# Fitting a nanobody to a phage minor tail protein

The site on this minor tail protein from Weiservirinae posed a problem of mixed chemistry. Acidic side chains, which need water or hydrogen-bond partners, lay beside aromatic and aliphatic ones, which favor burial. A nanobody had to accommodate both.

Target sequence: MNVTEADTFGVRYEGVIDPTAPLDDDANWRPYWIAPALSLDEAKVWRDVYAQANEGVPYARNFVVVYAPPVDWQVWVDADPDDEPTS

Starting nanobody: QVQLVESGGGLVQPGGSLRLSCAASGSTSNILAMGWYRQAPGEQRESVASMFPGDITFYADSVKGRFTISRDNAKNTVALQMNSLKPEDTAVYYCHAADNSYPRPLEYWGQGTQVTVSS

Predicted complex (target, then binder):
Amino acid sequence: MNVTEADTFGVRYEGVIDPTAPLDDDANWRPYWIAPALSLDEAKVWRDVYAQANEGVPYARNFVVVYAPPVDWQVWVDADPDDEPTS
Amino acid sequence: QVQLVESGGGLVQPGGSLRLSCAASGSTSNILAMGWYRQAPGEQRESVASMFPGDITFYADSVKGRFTISRDNAKNTVALQMNSLKPEDTAVYYCHAADNSYPRPLEYWGQGTQVTVSS
């Protein structure tokens, strides 16, 4: 799979769900996304700025650059009613 | 809590110029980055320009060379100088800020200002 300039880039991180619960419990964390970046280069700056600002802060972690190809929408075709099982 | 207020939108002829301004107020000491997004009717909101610490800037390819983001250090204000405007620049322009709030980073959006480029 080739990453291109047509791809959408962003930053994903994990944030704590309940700050009063154990912070070393991976189940106490969920993903968050920052608004889409202009480019891969901007996404890297977003990641680095957030990671640096959260260094030593226990409530946000694992800032990573993410990407997705352009959406390739496909047409849904309904099932033929005659093929549906009946009781 | 951060509030963002945009100003400077309006109607302009193709080839004209506008300057948008965004003032941040409230708990602004934690703001890490500011920028501009836009949304045309029937389109997804897209990033236009962003500014990071150390005056590092990024621009969408469609506006490079025409738009300039700048910061007014005294007021936590970021401006977008828009030159050589085209009809395809018509959109609602939104100010965006991102901070490092406890317990997790937050993003803030202004209510938007309309820019219309038409004869």

All structures and binding changes here came from computation on predicted interfaces, with nothing measured. Numbering runs sequentially along each chain, not by an antibody scheme, and every edit was to the binder.

## 1. F52->L and P105->K

Benchmarked against the running best, still the starting design, the F52->L, P105->K variant ranked far lower for predicted binding. F52 in CDR2 had rested on the target's helical E42, V45 and W46, and P105 in CDR3 on target Y13, Y50 and F63. The variant had no reliable pose. Losing a ring or putting charge among aromatics could each have been responsible.

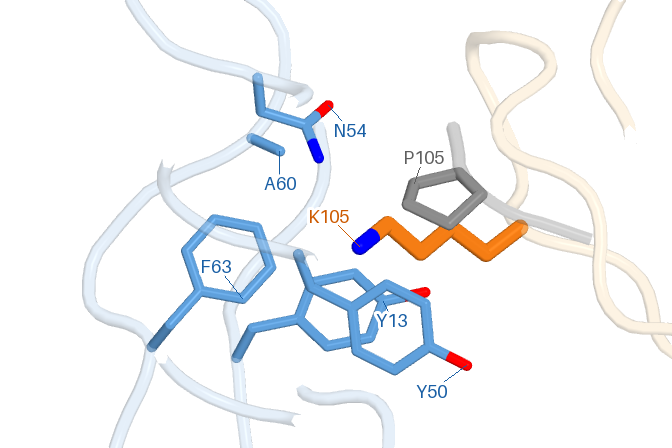
P105->K near target Y13, Y50 and F63, with the old side chain gray, the new one orange and target residues blue. The close-ups each come from a single predicted structure, whose polar contacts are dashed; the text follows the consensus of the predictions, so the two can differ.

## 2. A33->V

In silico, the A33->V variant's affinity improved over the running best. This CDR1 position touched target W46 before and after, and valine probably covered the indole more fully. Elsewhere, binder D99 gained a backbone hydrogen bond to target Y50, while contacts with target A53 were lost. V33 was carried forward.

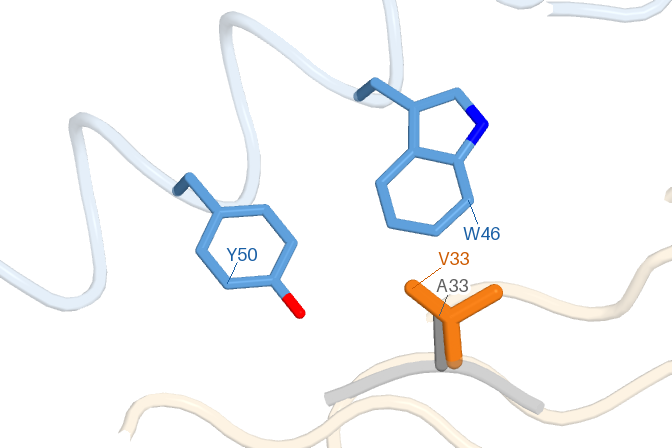
A33->V beside target W46 and Y50.

## 3. P103->G, R104->Y and P105->L

Together, P103->G, R104->Y and P105->L left the binder's modelled hold on the target about as it was. G103 gave up a backbone hydrogen bond to target Y13, and both 103 and 104 left target Y32. L105 preserved proline's packing on target I34 and Y50. New contacts from binder N100 may have offset the losses. None of the edits was kept.

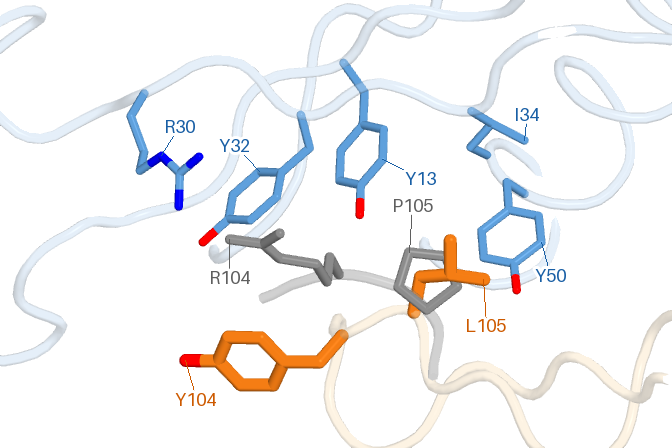
P105->L and R104->Y among target Y13, R30, Y32, I34 and Y50.

## 4. R104->Y

The R104->Y change alone seemed to do little for predicted binding. Tyrosine packed on target Y32 as arginine had, and removed a positive charge near target R30. Evidently that repulsion had cost little, and the running best stood.

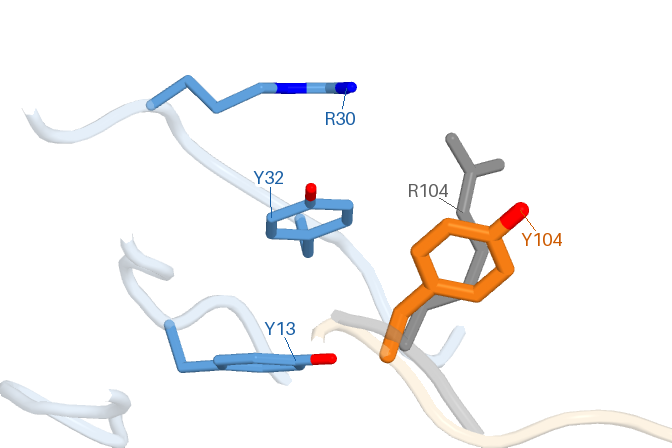
R104->Y beside target Y13, R30 and Y32.

## 5. T57->A and R104->Y

Compared with the running best, the T57->A, R104->Y variant ranked about equally for computed binding. Y104 again lay against target Y32. Position 57 in CDR2 had no lasting target contact as either residue, which likely explained its tolerance. Neither edit was retained.

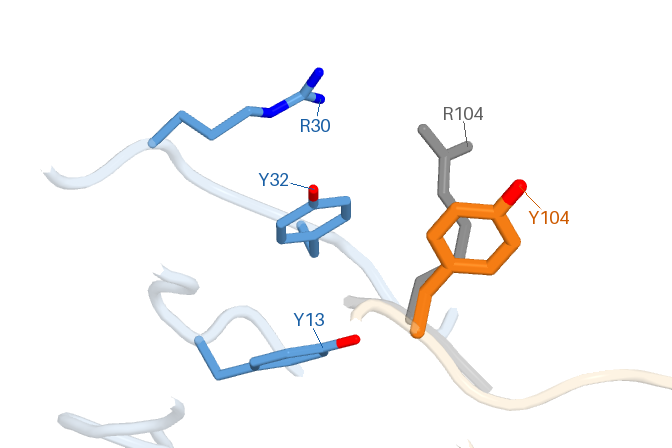
R104->Y with target Y13, R30 and Y32.

## 6. S50->Q, F58->G and Y102->M

With S50->Q, F58->G and Y102->M, calculated affinity fell far below the running best. In CDR2, S50 had hydrogen-bonded to target E42, and F58 had covered target D41, E42 and V45. Y102 had engaged target Y59 and the V16 backbone. No dependable pose emerged, and the causes could not be separated.

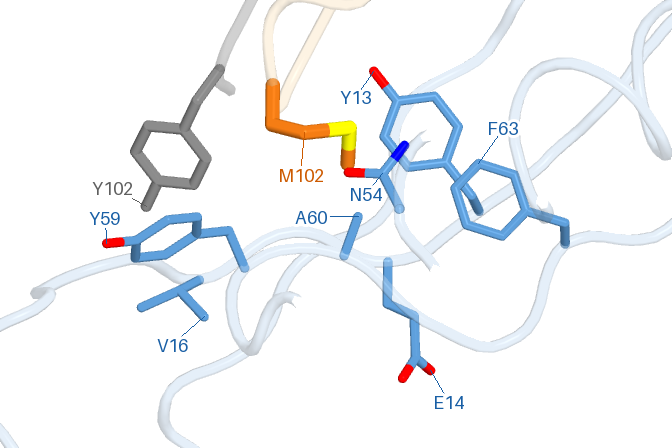
Y102->M overlaid on the earlier pose, near target V16, N54 and Y59.

## 7. F58->N

F58->N left the predicted hold far looser than the running best's, with no convincing pose. A polar amide might seem suited to target D41 and E42, but acidic side chains have nonpolar stems. The phenyl ring probably lay across those and target V45, a span asparagine could not cover.

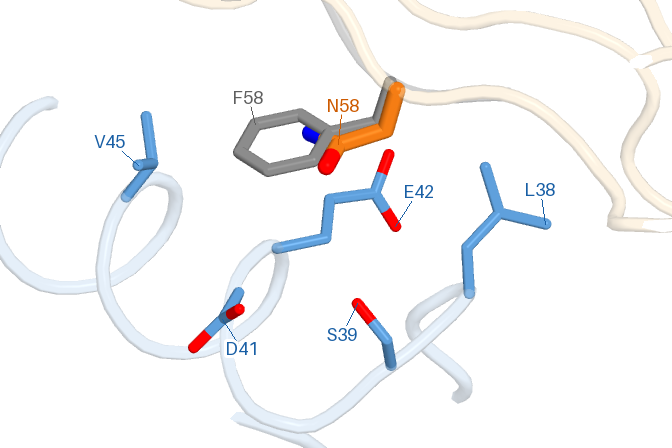
F58->N overlaid on the earlier pose, beside target D41, E42 and V45.

## 8. S50->A, F58->Y and D99->F

The combination of S50->A, F58->Y and D99->F seemed to hurt modelled binding severely, leaving the pose uncertain. It removed the hydroxyl that bonded to target E42, added one to the ring beside target D41, and put bulk where the binder's backbone had bonded to target Y50. Tyrosine at 58 therefore could not be judged alone.

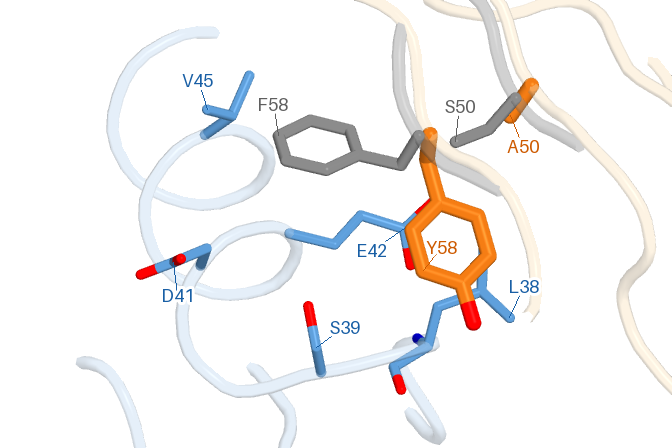
F58->Y and S50->A overlaid on the earlier pose, near target L38, D41, E42 and V45.

## 9. L32->V and E107->H

Set against the running best, the L32->V, E107->H variant ranked far lower for expected binding and had no trustworthy pose. L32 in CDR1 had reached target V49 and Y50, which the shorter valine might miss. E107 had no stable target contact, though an indirect effect on CDR3 remained possible.

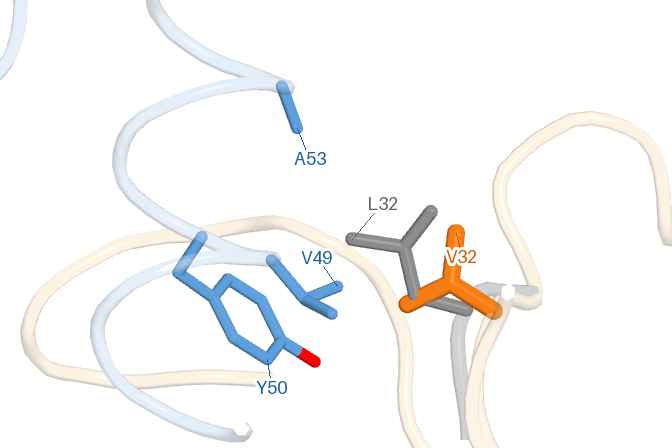
L32->V overlaid on the earlier pose, facing target V49, Y50 and A53.

## 10. F58->V

In the model, the F58->V variant's affinity declined sharply from the running best, and its placement was unresolved. Valine was nonpolar but lacked a broad face to lay over target D41, E42 and V45. Hydrophobicity alone was apparently insufficient.

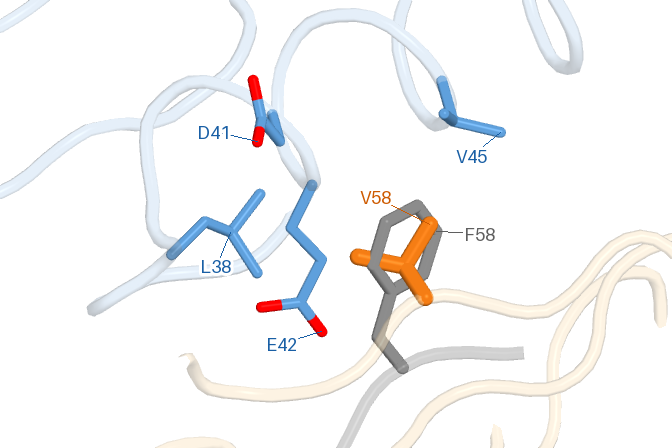
F58->V beside target L38, D41, E42 and V45.

## 11. N100->P, R104->Y and P105->L

N100->P, R104->Y and P105->L made the predicted hold tighter than the running best's. N100 had only grazed target Y50 and A53, whereas proline packed on both and made a backbone hydrogen bond to target N54. Y104 traded target Y32 for a hydrogen bond to the target's V16 backbone. L105 kept target Y50 and exchanged I34 for Y13.

The latter two edits had appeared in variant 3 without a net gain, but alongside G103. Prolines at both 100 and 103 may have steadied CDR3, although no edit was isolated as the cause. All three were carried forward.

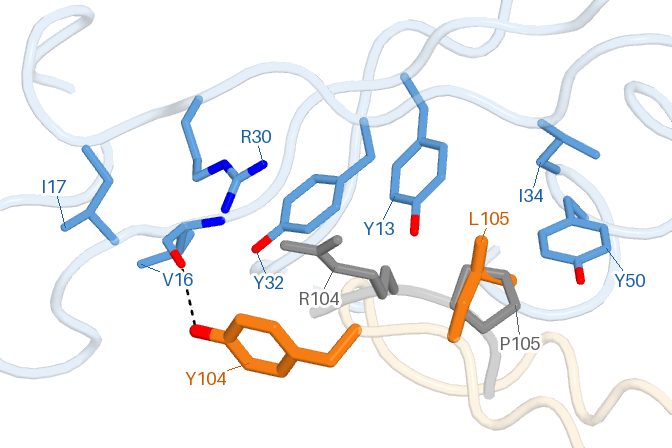
R104->Y and P105->L among target Y13, V16, Y32, I34 and Y50.

## 12. D99->A and Y102->S

The paired D99->A and Y102->S edits seemed to help computed binding. Position 99 had no consistent target contact either way, but alanine removed a charge from a binder facing an acidic protein. Position 102 remained hydrogen-bonded to target N54, now with a small polar side chain. Binder L32 regained target Y50 and A53, and binder I56 met target V45, while P100 lost some contacts. The interface may have resettled as a whole, and both edits were kept.

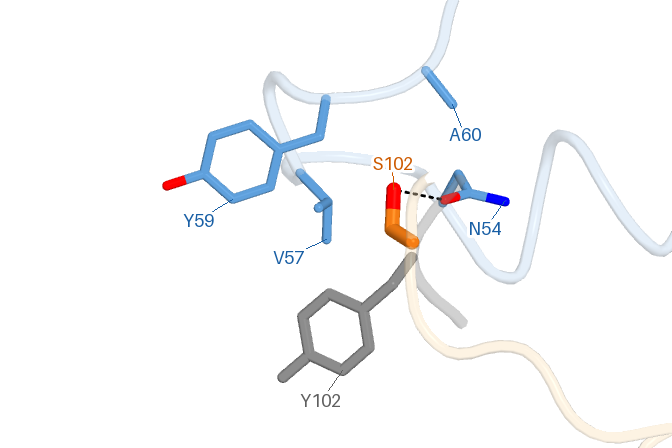
Y102->S near target N54, V57, Y59 and A60.

## 13. L32->F and S102->F

Benchmarked against the new running best, the L32->F, S102->F variant ranked far lower for predicted binding, without a credible pose. F32 may have crowded target V49, Y50 and A53, and F102 lacked a hydroxyl to offer target N54. Bulk alone at 102 was a weaker explanation, since tyrosine had fitted earlier.

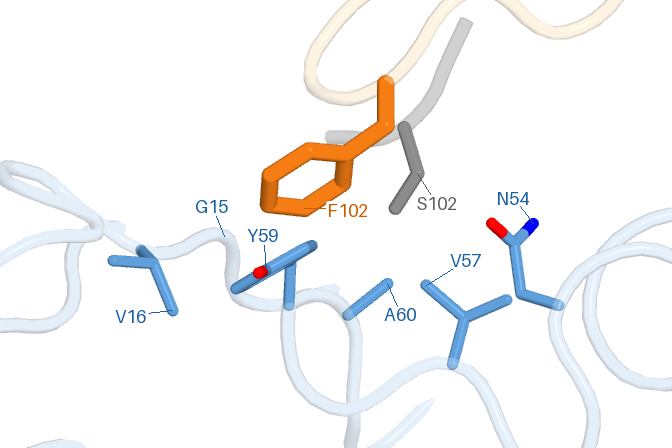
S102->F overlaid on the earlier pose, near target V16, N54 and Y59.

## 14. S50->H and P53->T

In silico, the S50->H, P53->T variant's affinity dropped far below the running best, and no firm pose was found. Histidine may have been too large to replace serine's hydrogen bond to target E42. Threonine removed a proline that touched target V49 and perhaps shaped CDR2.

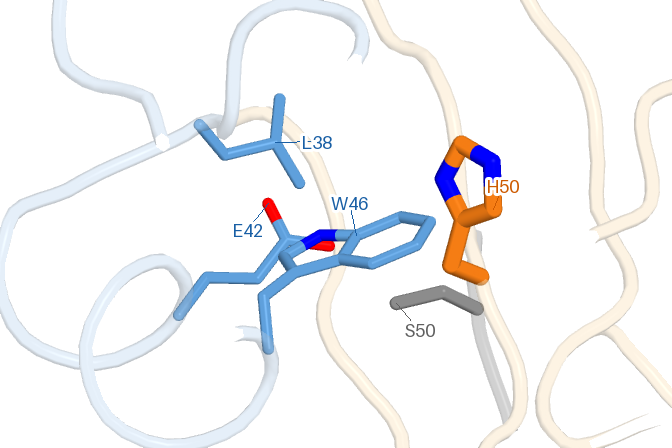
S50->H overlaid on the earlier pose, among target L38, E42 and W46.

## 15. F58->N

F58->N, now on the remodelled CDR3 background, left the expected hold far looser than the running best's. The pose was again undetermined. The gains in CDR3 apparently could not replace the ring over target D41, E42 and V45.

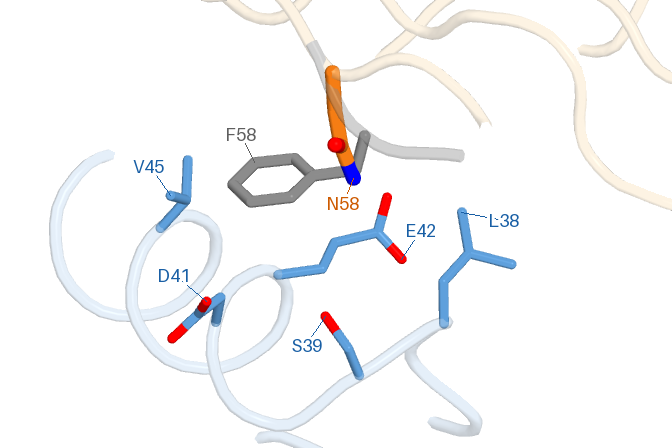
F58->N overlaid on the earlier pose, facing target D41, E42 and V45.

## 16. F52->L

The F52->L change seemed to hurt predicted binding badly, yielding no reliable pose. F52 had spanned target E42, V45, W46 and V49, and leucine probably could not match its flat surface. This edit might have sufficed to explain variant 1, so the effect of P105->K remained unknown.

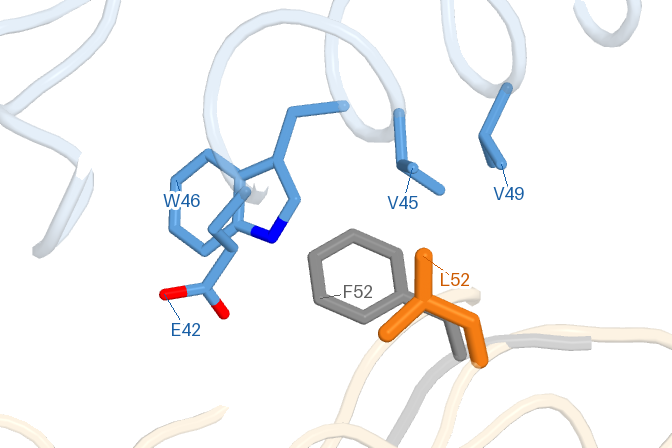
F52->L overlaid on the earlier pose, against target E42, V45, W46 and V49.

## What the predictions favored

The best design was variant 12, carrying A33->V, D99->A, N100->P, Y102->S, R104->Y and P105->L. Its interface was modelled with confidence, and its predicted binding ranked far above the start.

Final nanobody: QVQLVESGGGLVQPGGSLRLSCAASGSTSNILVMGWYRQAPGEQRESVASMFPGDITFYADSVKGRFTISRDNAKNTVALQMNSLKPEDTAVYYCHAAAPSSPYLLEYWGQGTQVTVSS

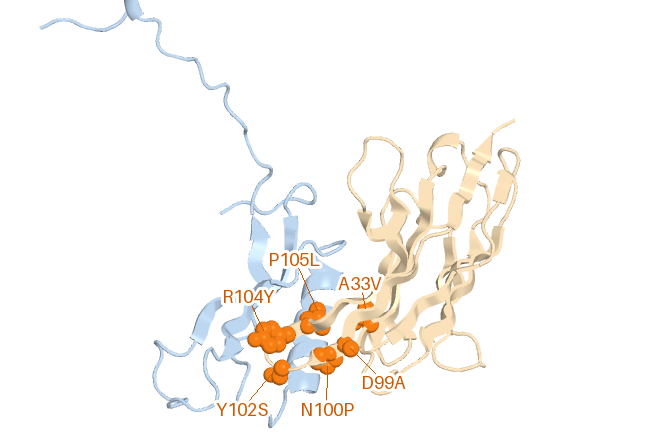
The final complex, with the target pale blue, the binder pale orange and side chains changed from the start as orange spheres.

Above all, the predictions favored phenylalanines at binder positions 52 and 58, lying along the target helix from D41 to V49. Valine at 33 was preferred to alanine against target W46. Binder S50, bonded to target E42, and L32, on target V49, Y50 and A53, also appeared worth preserving, though neither was edited alone.

In CDR3, the favored combination placed nonpolar P100 and L105 around target Y50, a small hydrogen-bonding S102 at target N54, P103 against target G15 and Y59, and aromatic Y104 on target Y32. The clearest thing to avoid was a smaller, nonaromatic side chain at 52 or 58, because even beside acidic residues this target appeared to want broad nonpolar cover.